Designing a minibinder against a DUF892 family protein

The target is a DUF892 family protein from Mucilaginibacter.

Target sequence: MTQPSKQTLSDDSLRTVFVEQLTILYNAKTNLIENLPRLVEQCTFQNLKSALREDLEDSKTQMATLKEIFKLMAASWETEKCLGVDAMIREALQQVSYKQDNHYESDMSILFYLSAIQNMQVGACKILHLLAKKIAYQPYAQLVLECLDISRDNSKLIQYVAGEYFDIAPDA

Starting binder sequence: GLPTQRDLLHAARRFFDEFPDITDDPDEVVEAFLRVYPENAHFDLTFIKKLLMYVQAEWREANA

Structure prediction before any mutation:
Amino acid sequence: MTQPSKQTLSDDSLRTVFVEQLTILYNAKTNLIENLPRLVEQCTFQNLKSALREDLEDSKTQMATLKEIFKLMAASWETEKCLGVDAMIREALQQVSYKQDNHYESDMSILFYLSAIQNMQVGACKILHLLAKKIAYQPYAQLVLECLDISRDNSKLIQYVAGEYFDIAPDA
Amino acid sequence: GLPTQRDLLHAARRFFDEFPDITDDPDEVVEAFLRVYPENAHFDLTFIKKLLMYVQAEWREANA
């Protein structure tokens, strides 16, 4: 007696989805690298400014790691809009400009938008990591994990900067 | 080059792994941490203190 076969995604479909989502993440990193310097310039809280500068350099590192994944897959990417991240960055810049006379509110806007952007990247990297493991190619999985760890750390650092800024201790 | 904020975060995680019985007093924790990892002394002490408090809480939650 045989069981009915389960419907599963083909290896070609898994590869297609992986490349599509990797391209979106890569283009999100391109947008961040392009626009973070302006946020750094307008940021006044020094520990936040330092966090943004590190995020810029970490984004370059993550982009280099993503390029290595594309190389290993013999795949390429094309520039296209990452509408979610692009919109968040645009709105962050608009809020900072709108609040140029109140650096406290401007810095708070940066904290909120950058925290959201980092957590979107954490979410994307988590699913990409699972996909890399499913297609059973250990170099992809490790490289995605490196990108995830950077985004996860940067998300935490933005939270700690906010905690320092508000002088709030962590909840037990 | 000087340690980054991410380097500080990783040093903090290692510190609590090495000294799991360290006090809850944030001022004592900062002093002990900088004795072990003095290269991080260029950061604002208030920032180091807050970071260590958050990392300690997260470390304890993960190791409860």
């Amino acid at each position: 007696m045989t069981q009915p076969s389960k419907q599963t995604l083909s290896d070609d479909s898994l590869r297609t989805v992986f490349v599509e989502q990797l391209t979106i993440l890569y283009n999100a990193k391109t947008n961040l690298i392009e626009n973070l310097p302006r946020l750094v310039e307008q940021c006044t809280f020094q520990n936040l400014k330092s966090a943004l500068r590190e995020d810029l350099e970490d984004s370059k590192t993550q982009m280099a790691t993503l390029k290595e994944i594309f190389k290993l897959m013999a795949a390429s990417w094309e520039t296209e809009k990452c509408l979610g991240v692009d919109a968040m960055i645009r709105e962050a810049l608009q809020q900072v400009s709108y609040k140029q006379d109140n650096h406290y509110e401007s810095d708070m806007s940066i904290l909120f938008y950058l925290s959201a952007i980092q957590n979107m990247q954490v979410g994307a990297c988590k699913i990409l990591h699972l996909l890399a493991k499913k297609i059973a190619y250990q170099p992809y999985a490790q490289l995605v994990l490196e990108c995830l760890d950077i985004s996860r750390d940067n998300s935490k650092l933005i939270q700690y900067v906010a905690g320092e800024y508000f002088d709030i201790a962590p909840d037990a | 080059g000087l340690p980054t904020q991410r380097d500080l975060l990783h040093a903090a995680r290692r510190f609590f792994d090495e000294f799991p019985d360290i006090t809850d007093d944030p001022d004592e924790v900062v002093e002990a941490f900088l004795r072990v990892y003095p290269e991080n002394a260029h950061f604002d002490l208030t920032f180091i203190k807050k970071l260590l408090m958050y990392v300690q809480a997260e470390w304890r939650e993960a190791n409860a």

All structures here are computer models, and all binding effects are predicted from them rather than measured.

Round 1. How would editing the binder's Lys50 to Asp, in helix 3, change its engagement with the target?

Prediction: It weakens engagement, so the starting design stays. Lys50 lies against the target's Glu164 and forms a salt bridge with its Asp167, whereas Asp only grazes target Glu164 and Pro170. Other helix 3 residues lose contacts with target Gly163, Ala169 and Pro170. A short, negative side chain probably suits this acidic patch poorly.

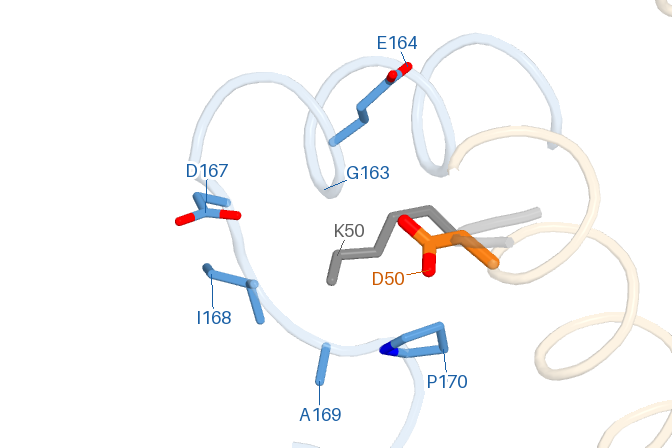
Binder Lys50 to Asp, with the old side chain gray, the new one orange, and target residues including Glu164, Asp167 and Pro170 blue. These views use one predicted model apiece and draw its polar contacts as dashes; the description keeps to bonds found in a majority of the models.

Round 2. Is binding impaired by editing Asp7 to Glu in the binder's helix 1?

Prediction: No, it is roughly preserved. Neither side chain keeps a steady contact with the target, which may be why extra length with the same charge matters little. Asp7 stays.

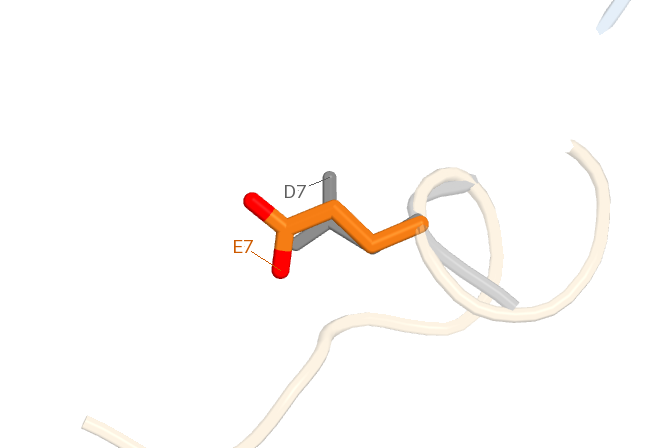
Binder Asp7 to Glu, with no target residue near enough to draw.

Round 3. Assess whether editing Asp44 to Lys, in a binder loop, damages binding.

Prediction: It doesn't; binding improves, and the edit is carried forward. Asp44 holds a negative charge near the target's Glu164, while Lys just brushes target Asn47. Binder Thr46 gains a hydrogen bond to Glu164, though binder Lys50 loses its packing against target Asp167. The benefit likely comes from relieving repulsion more than from any contact Lys44 makes.

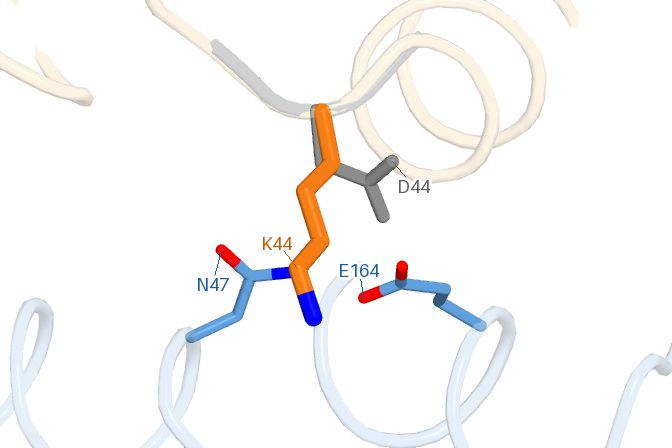
Binder Asp44 to Lys, with target Asn47 and Glu164.

Round 4. Does editing His10 to Lys, in the binder's helix 1, strengthen or weaken the complex?

Prediction: It weakens it, so His10 stays. His10 hydrogen-bonds to the target's Asp153, which Lys hardly contacts. Binder Lys50 regains packing against target Asp167, but contacts with target Leu157, Ile168 and Pro170 are lost. An opposite charge apparently cannot replace a well-placed hydrogen bond here.

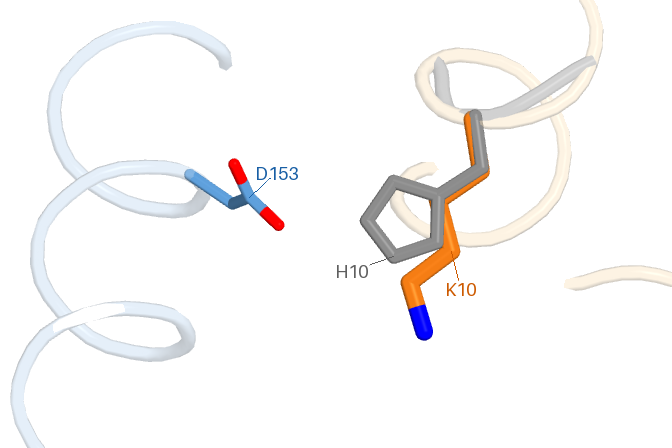
Binder His10 to Lys, with target Asp153.

Round 5. True or false: editing Leu51 to Trp, in the binder's helix 3, would outperform the best design so far.

Prediction: False, it would bind far worse. Leu51 rests against the target's Tyr160, and with Trp the binder cannot be placed reliably on the target. The large indole may not fit, though there are no dependable new contacts to confirm that. Leu51 is kept.

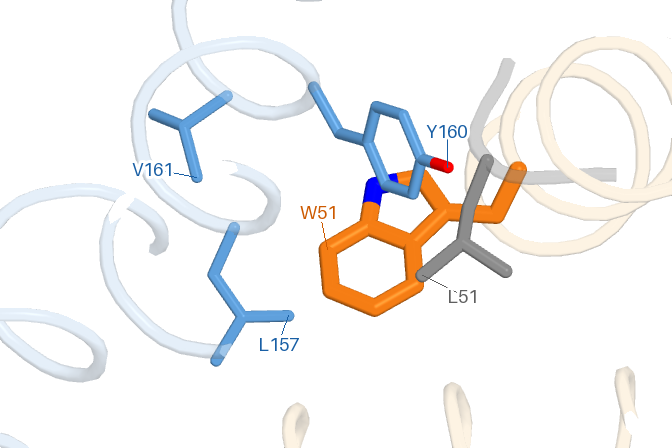
Binder Leu51 to Trp, with target Leu157, Tyr160 and Val161.

Round 6. How would editing Met53 to Ala, in helix 3, change the binder's engagement?

Prediction: It leaves engagement about unchanged, and Met53 stays. Met touches Ala169 and Pro170 in a target loop. Ala keeps only Pro170, while binder Lys50 gains packing against target Asp167. The longer side chain seems to add little.

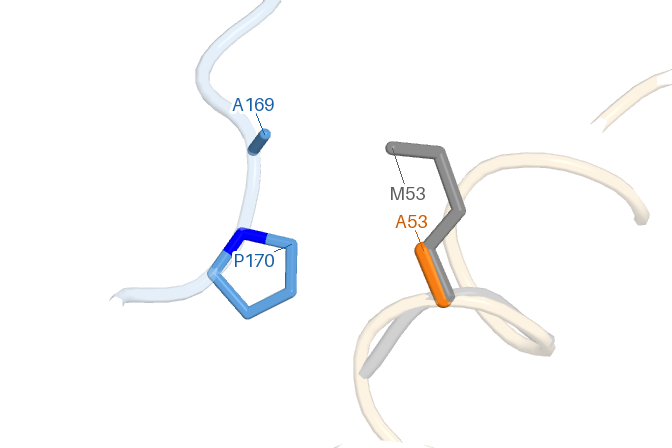
Binder Met53 to Ala, with target Ala169 and Pro170.

Round 7. Is binding impaired by editing Arg6 to Leu in the binder's helix 1?

Prediction: Yes, severely, so Arg6 remains. Arg6 forms a salt bridge with the target's Asp153, lies along its Ile150 and Leu157, and makes a backbone hydrogen bond to its Glu54. The Leu variant has no trustworthy bound model. Leucine offers hydrophobic surface, but this site probably also needs arginine's charge and reach.

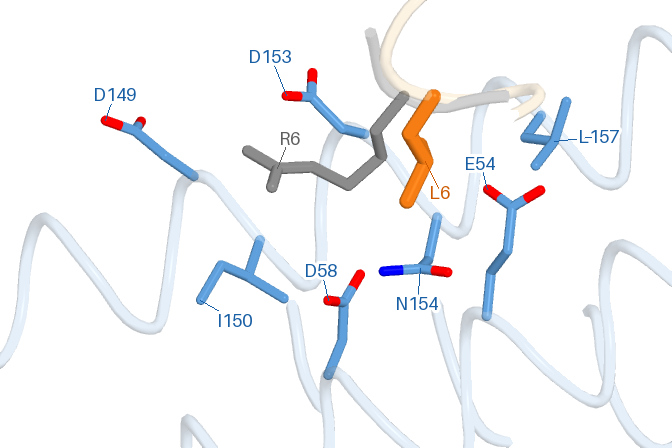
Binder Arg6 to Leu, with target residues including Glu54, Ile150, Asp153 and Leu157.

Round 8. Assess whether editing Thr46 to Glu, in the binder's helix 3, damages binding.

Prediction: It does; binding suffers, and the edit is dropped. Thr46 hydrogen-bonds to the target's Glu164, whereas Glu finds no lasting partner. Binder Phe47 also loses target Val161, and binder Lys50 loses target Gly163 and Ile168. Replacing a hydroxyl with a carboxylate plausibly turns attraction to Glu164 into repulsion.

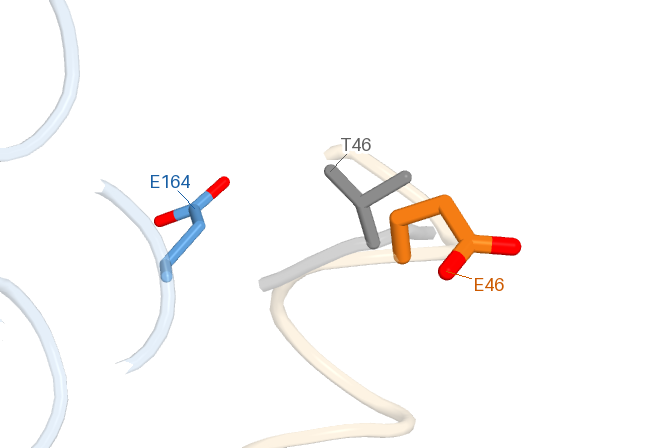
Binder Thr46 to Glu, with target Glu164.

Round 9. Does editing Phe47 to Arg, in the binder's helix 3, strengthen or weaken the complex?

Prediction: It weakens it greatly, so Phe47 stays. Phe47 nestles among the target's Asn47, Val161 and Glu164, with a backbone hydrogen bond to the last. With Arg, the binder's placement becomes uncertain. Despite the acid nearby, this spot appears to prefer a nonpolar ring to a flexible, charged chain.

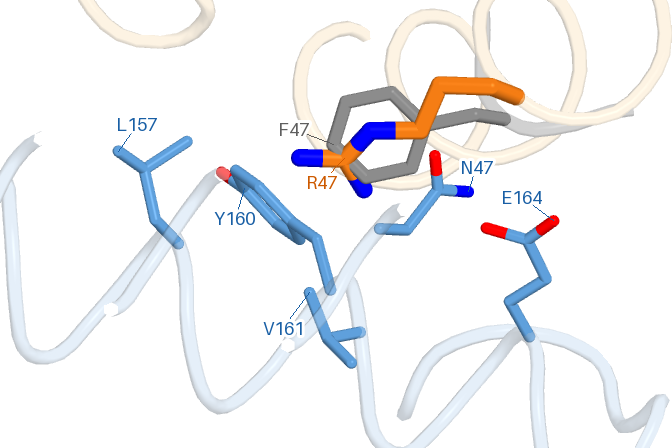
Binder Phe47 to Arg, with target residues including Asn47, Val161 and Glu164.

Round 10. True or false: editing the binder's Thr46 to Tyr would outperform the best design so far.

Prediction: False, it would underperform. Tyr leans against the target's Glu164 and Asp167 but gives up threonine's hydrogen bond to Glu164. Binder Lys50 and Met53 lose target Ile168 and Ala169, respectively. The added packing seemingly fails to repay those losses, and Thr46 is kept.

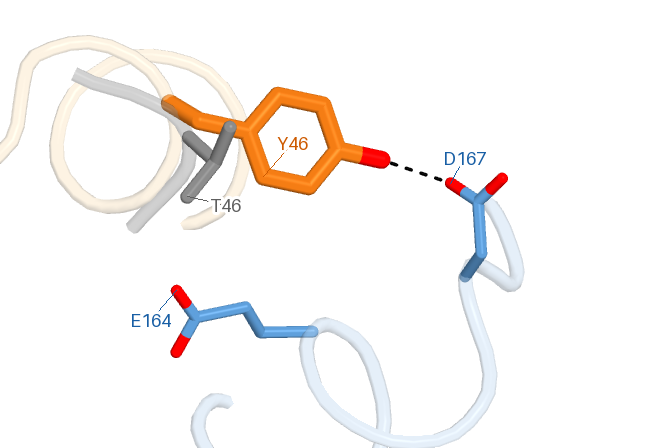
Binder Thr46 to Tyr, with target Glu164 and Asp167.

Round 11. How would editing Tyr54 to Met, in helix 3, change the binder's engagement?

Prediction: It weakens engagement sharply, so Tyr54 stays. Tyr54 contacts the target's Tyr160, Gly163 and Pro170 and hydrogen-bonds to the backbone of its Ile168. Met retains only Tyr160, and binder Lys50 and Met53 lose their packing along target Ile168, Ala169 and Pro170. The ring and hydroxyl probably help hold that loop against the binder.

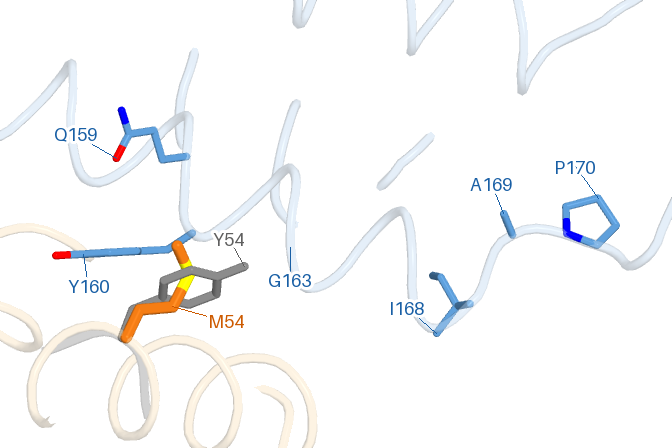
Binder Tyr54 to Met, with target residues including Tyr160, Gly163, Ile168 and Pro170.

Round 12. Is binding impaired by editing the binder's Lys50 to Ile?

Prediction: Yes, badly, and the edit is discarded. In the best design so far, Lys50 touches the target's Gly163, Glu164 and Ile168 and forms a salt bridge with its Asp167. Ile yields no convincing bound arrangement. A shorter, branched, nonpolar side chain may lack both the reach and the polar tip to engage Asp167.

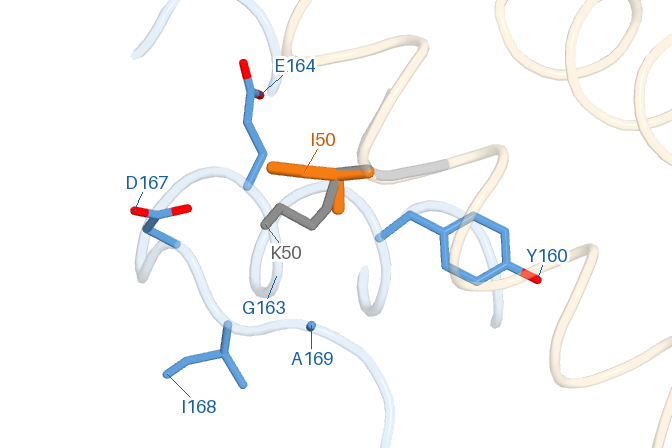
Binder Lys50 to Ile, laid onto the earlier design's pose, with target residues including Glu164, Asp167 and Ile168.

Round 13. Assess whether editing Lys50 to Asp damages binding now that the binder carries Lys44.

Prediction: It does; binding suffers greatly, and Lys50 stays. Asp gives up lysine's packing and its salt bridge to target Asp167, and only skims target Glu164. Binder Thr46 loses its hydrogen bond to Glu164, and contacts with target Ala169 and Pro170 go too. The penalty may exceed that of round 1 because there is now a Thr46 bond to lose.

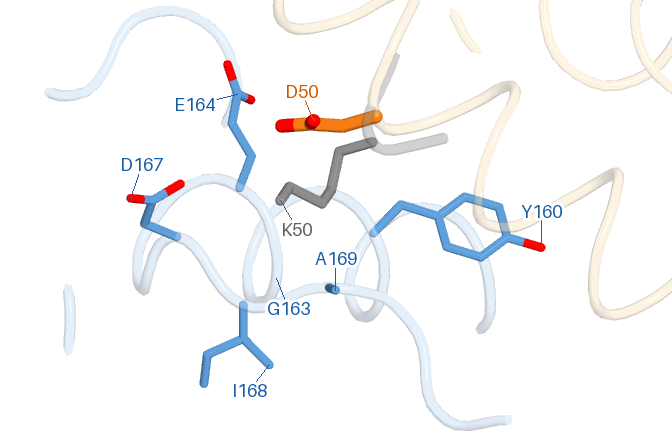
Binder Lys50 to Asp, with target residues including Gly163, Glu164 and Asp167.

Round 14. Does editing Gln5 to Met, in the binder's helix 1, strengthen or weaken the complex?

Prediction: It strengthens it, and Met5 is carried forward with Lys44. Met loses glutamine's hydrogen bond to the backbone of target Asn47 but settles against that residue and target Ser50. It keeps the contacts with target Ala51, Glu54 and Leu157, including the backbone hydrogen bond to Glu54, although binder Arg6 loses Leu157. Broader nonpolar packing appears to outweigh the lost bond.

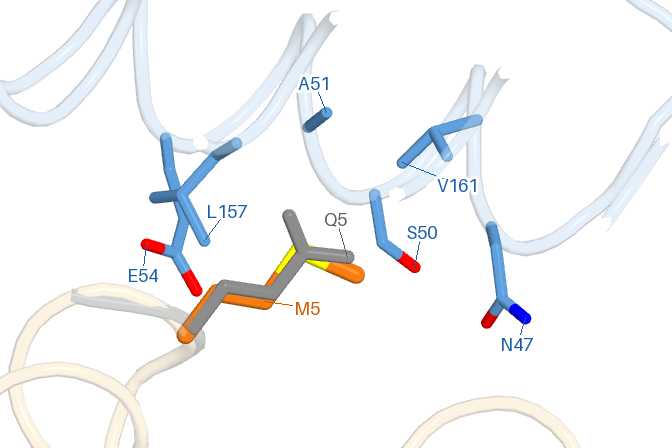
Binder Gln5 to Met, with target residues including Asn47, Ser50, Ala51, Glu54 and Leu157.

Round 15. True or false: with Met5 in place, editing the binder's Met53 to Ala would outperform the best design so far.

Prediction: False, the two would roughly tie, so Met53 remains. Ala again keeps the target's Pro170 and loses its Ala169, suggesting that the Ala169 contact alone is worth little.

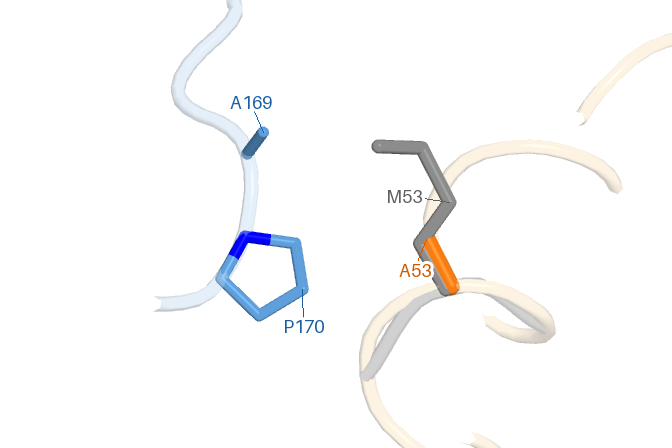
Binder Met53 to Ala, beside target Ala169 and Pro170.

Round 16. How would editing Lys50 to Tyr change the binder's engagement?

Prediction: It strengthens engagement, and Tyr50 is kept. Tyr preserves the contacts with target Gly163 and Glu164, adds packing against target Asp167 and Ile168, and replaces the salt bridge to Asp167 with a hydrogen bond. Binder Thr46 also gains packing against Glu164. Taken with Asp and Ile, this suggests that the position rewards reach and a hydrogen-bond donor, with positive charge optional.

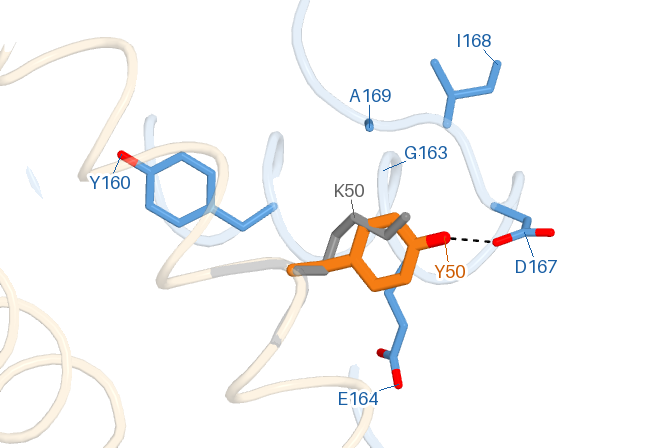
Binder Lys50 to Tyr, with target residues including Gly163, Glu164, Asp167 and Ile168.

The best design overall combines Gln5 to Met, Asp44 to Lys and Lys50 to Tyr. It is predicted to bind far better than the start, and its interface is modelled with confidence.

Final binder sequence: GLPTMRDLLHAARRFFDEFPDITDDPDEVVEAFLRVYPENAHFKLTFIKYLLMYVQAEWREANA

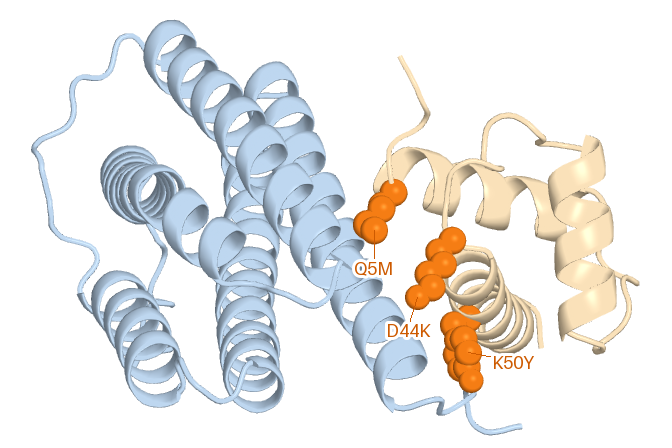
The whole final complex, with the target pale blue, the binder pale orange, and side chains that differ from the start as orange spheres.

The predictions favor a binder that holds this target with helices 1 and 3. On helix 1, they favor flexible, nonpolar Met5 between the target's Ala51 and Leu157, with Arg6 and His10 bonding to the target's Asp153. Binder Arg13 also pairs with that acid, though no edit tests it.

On the binder's helix 3, they favor a small hydrogen-bond donor at 46, nonpolar Phe47 and Leu51 against the target surface around Tyr160, and tyrosines at 50 and 54 that bond to target Asp167 and the Ile168 backbone. Binder Val55 and Glu58 also meet Tyr160 but are untested, while position 53 tolerates Ala.

Finally, the predictions favor avoiding acids at binder positions 44, 46 and 50, near the target's Glu164 and Asp167. They also count against bulky rings at 46 and 51, Arg at 47, and side chains at 6, 10, 50 or 54 that surrender a polar bond without replacing it.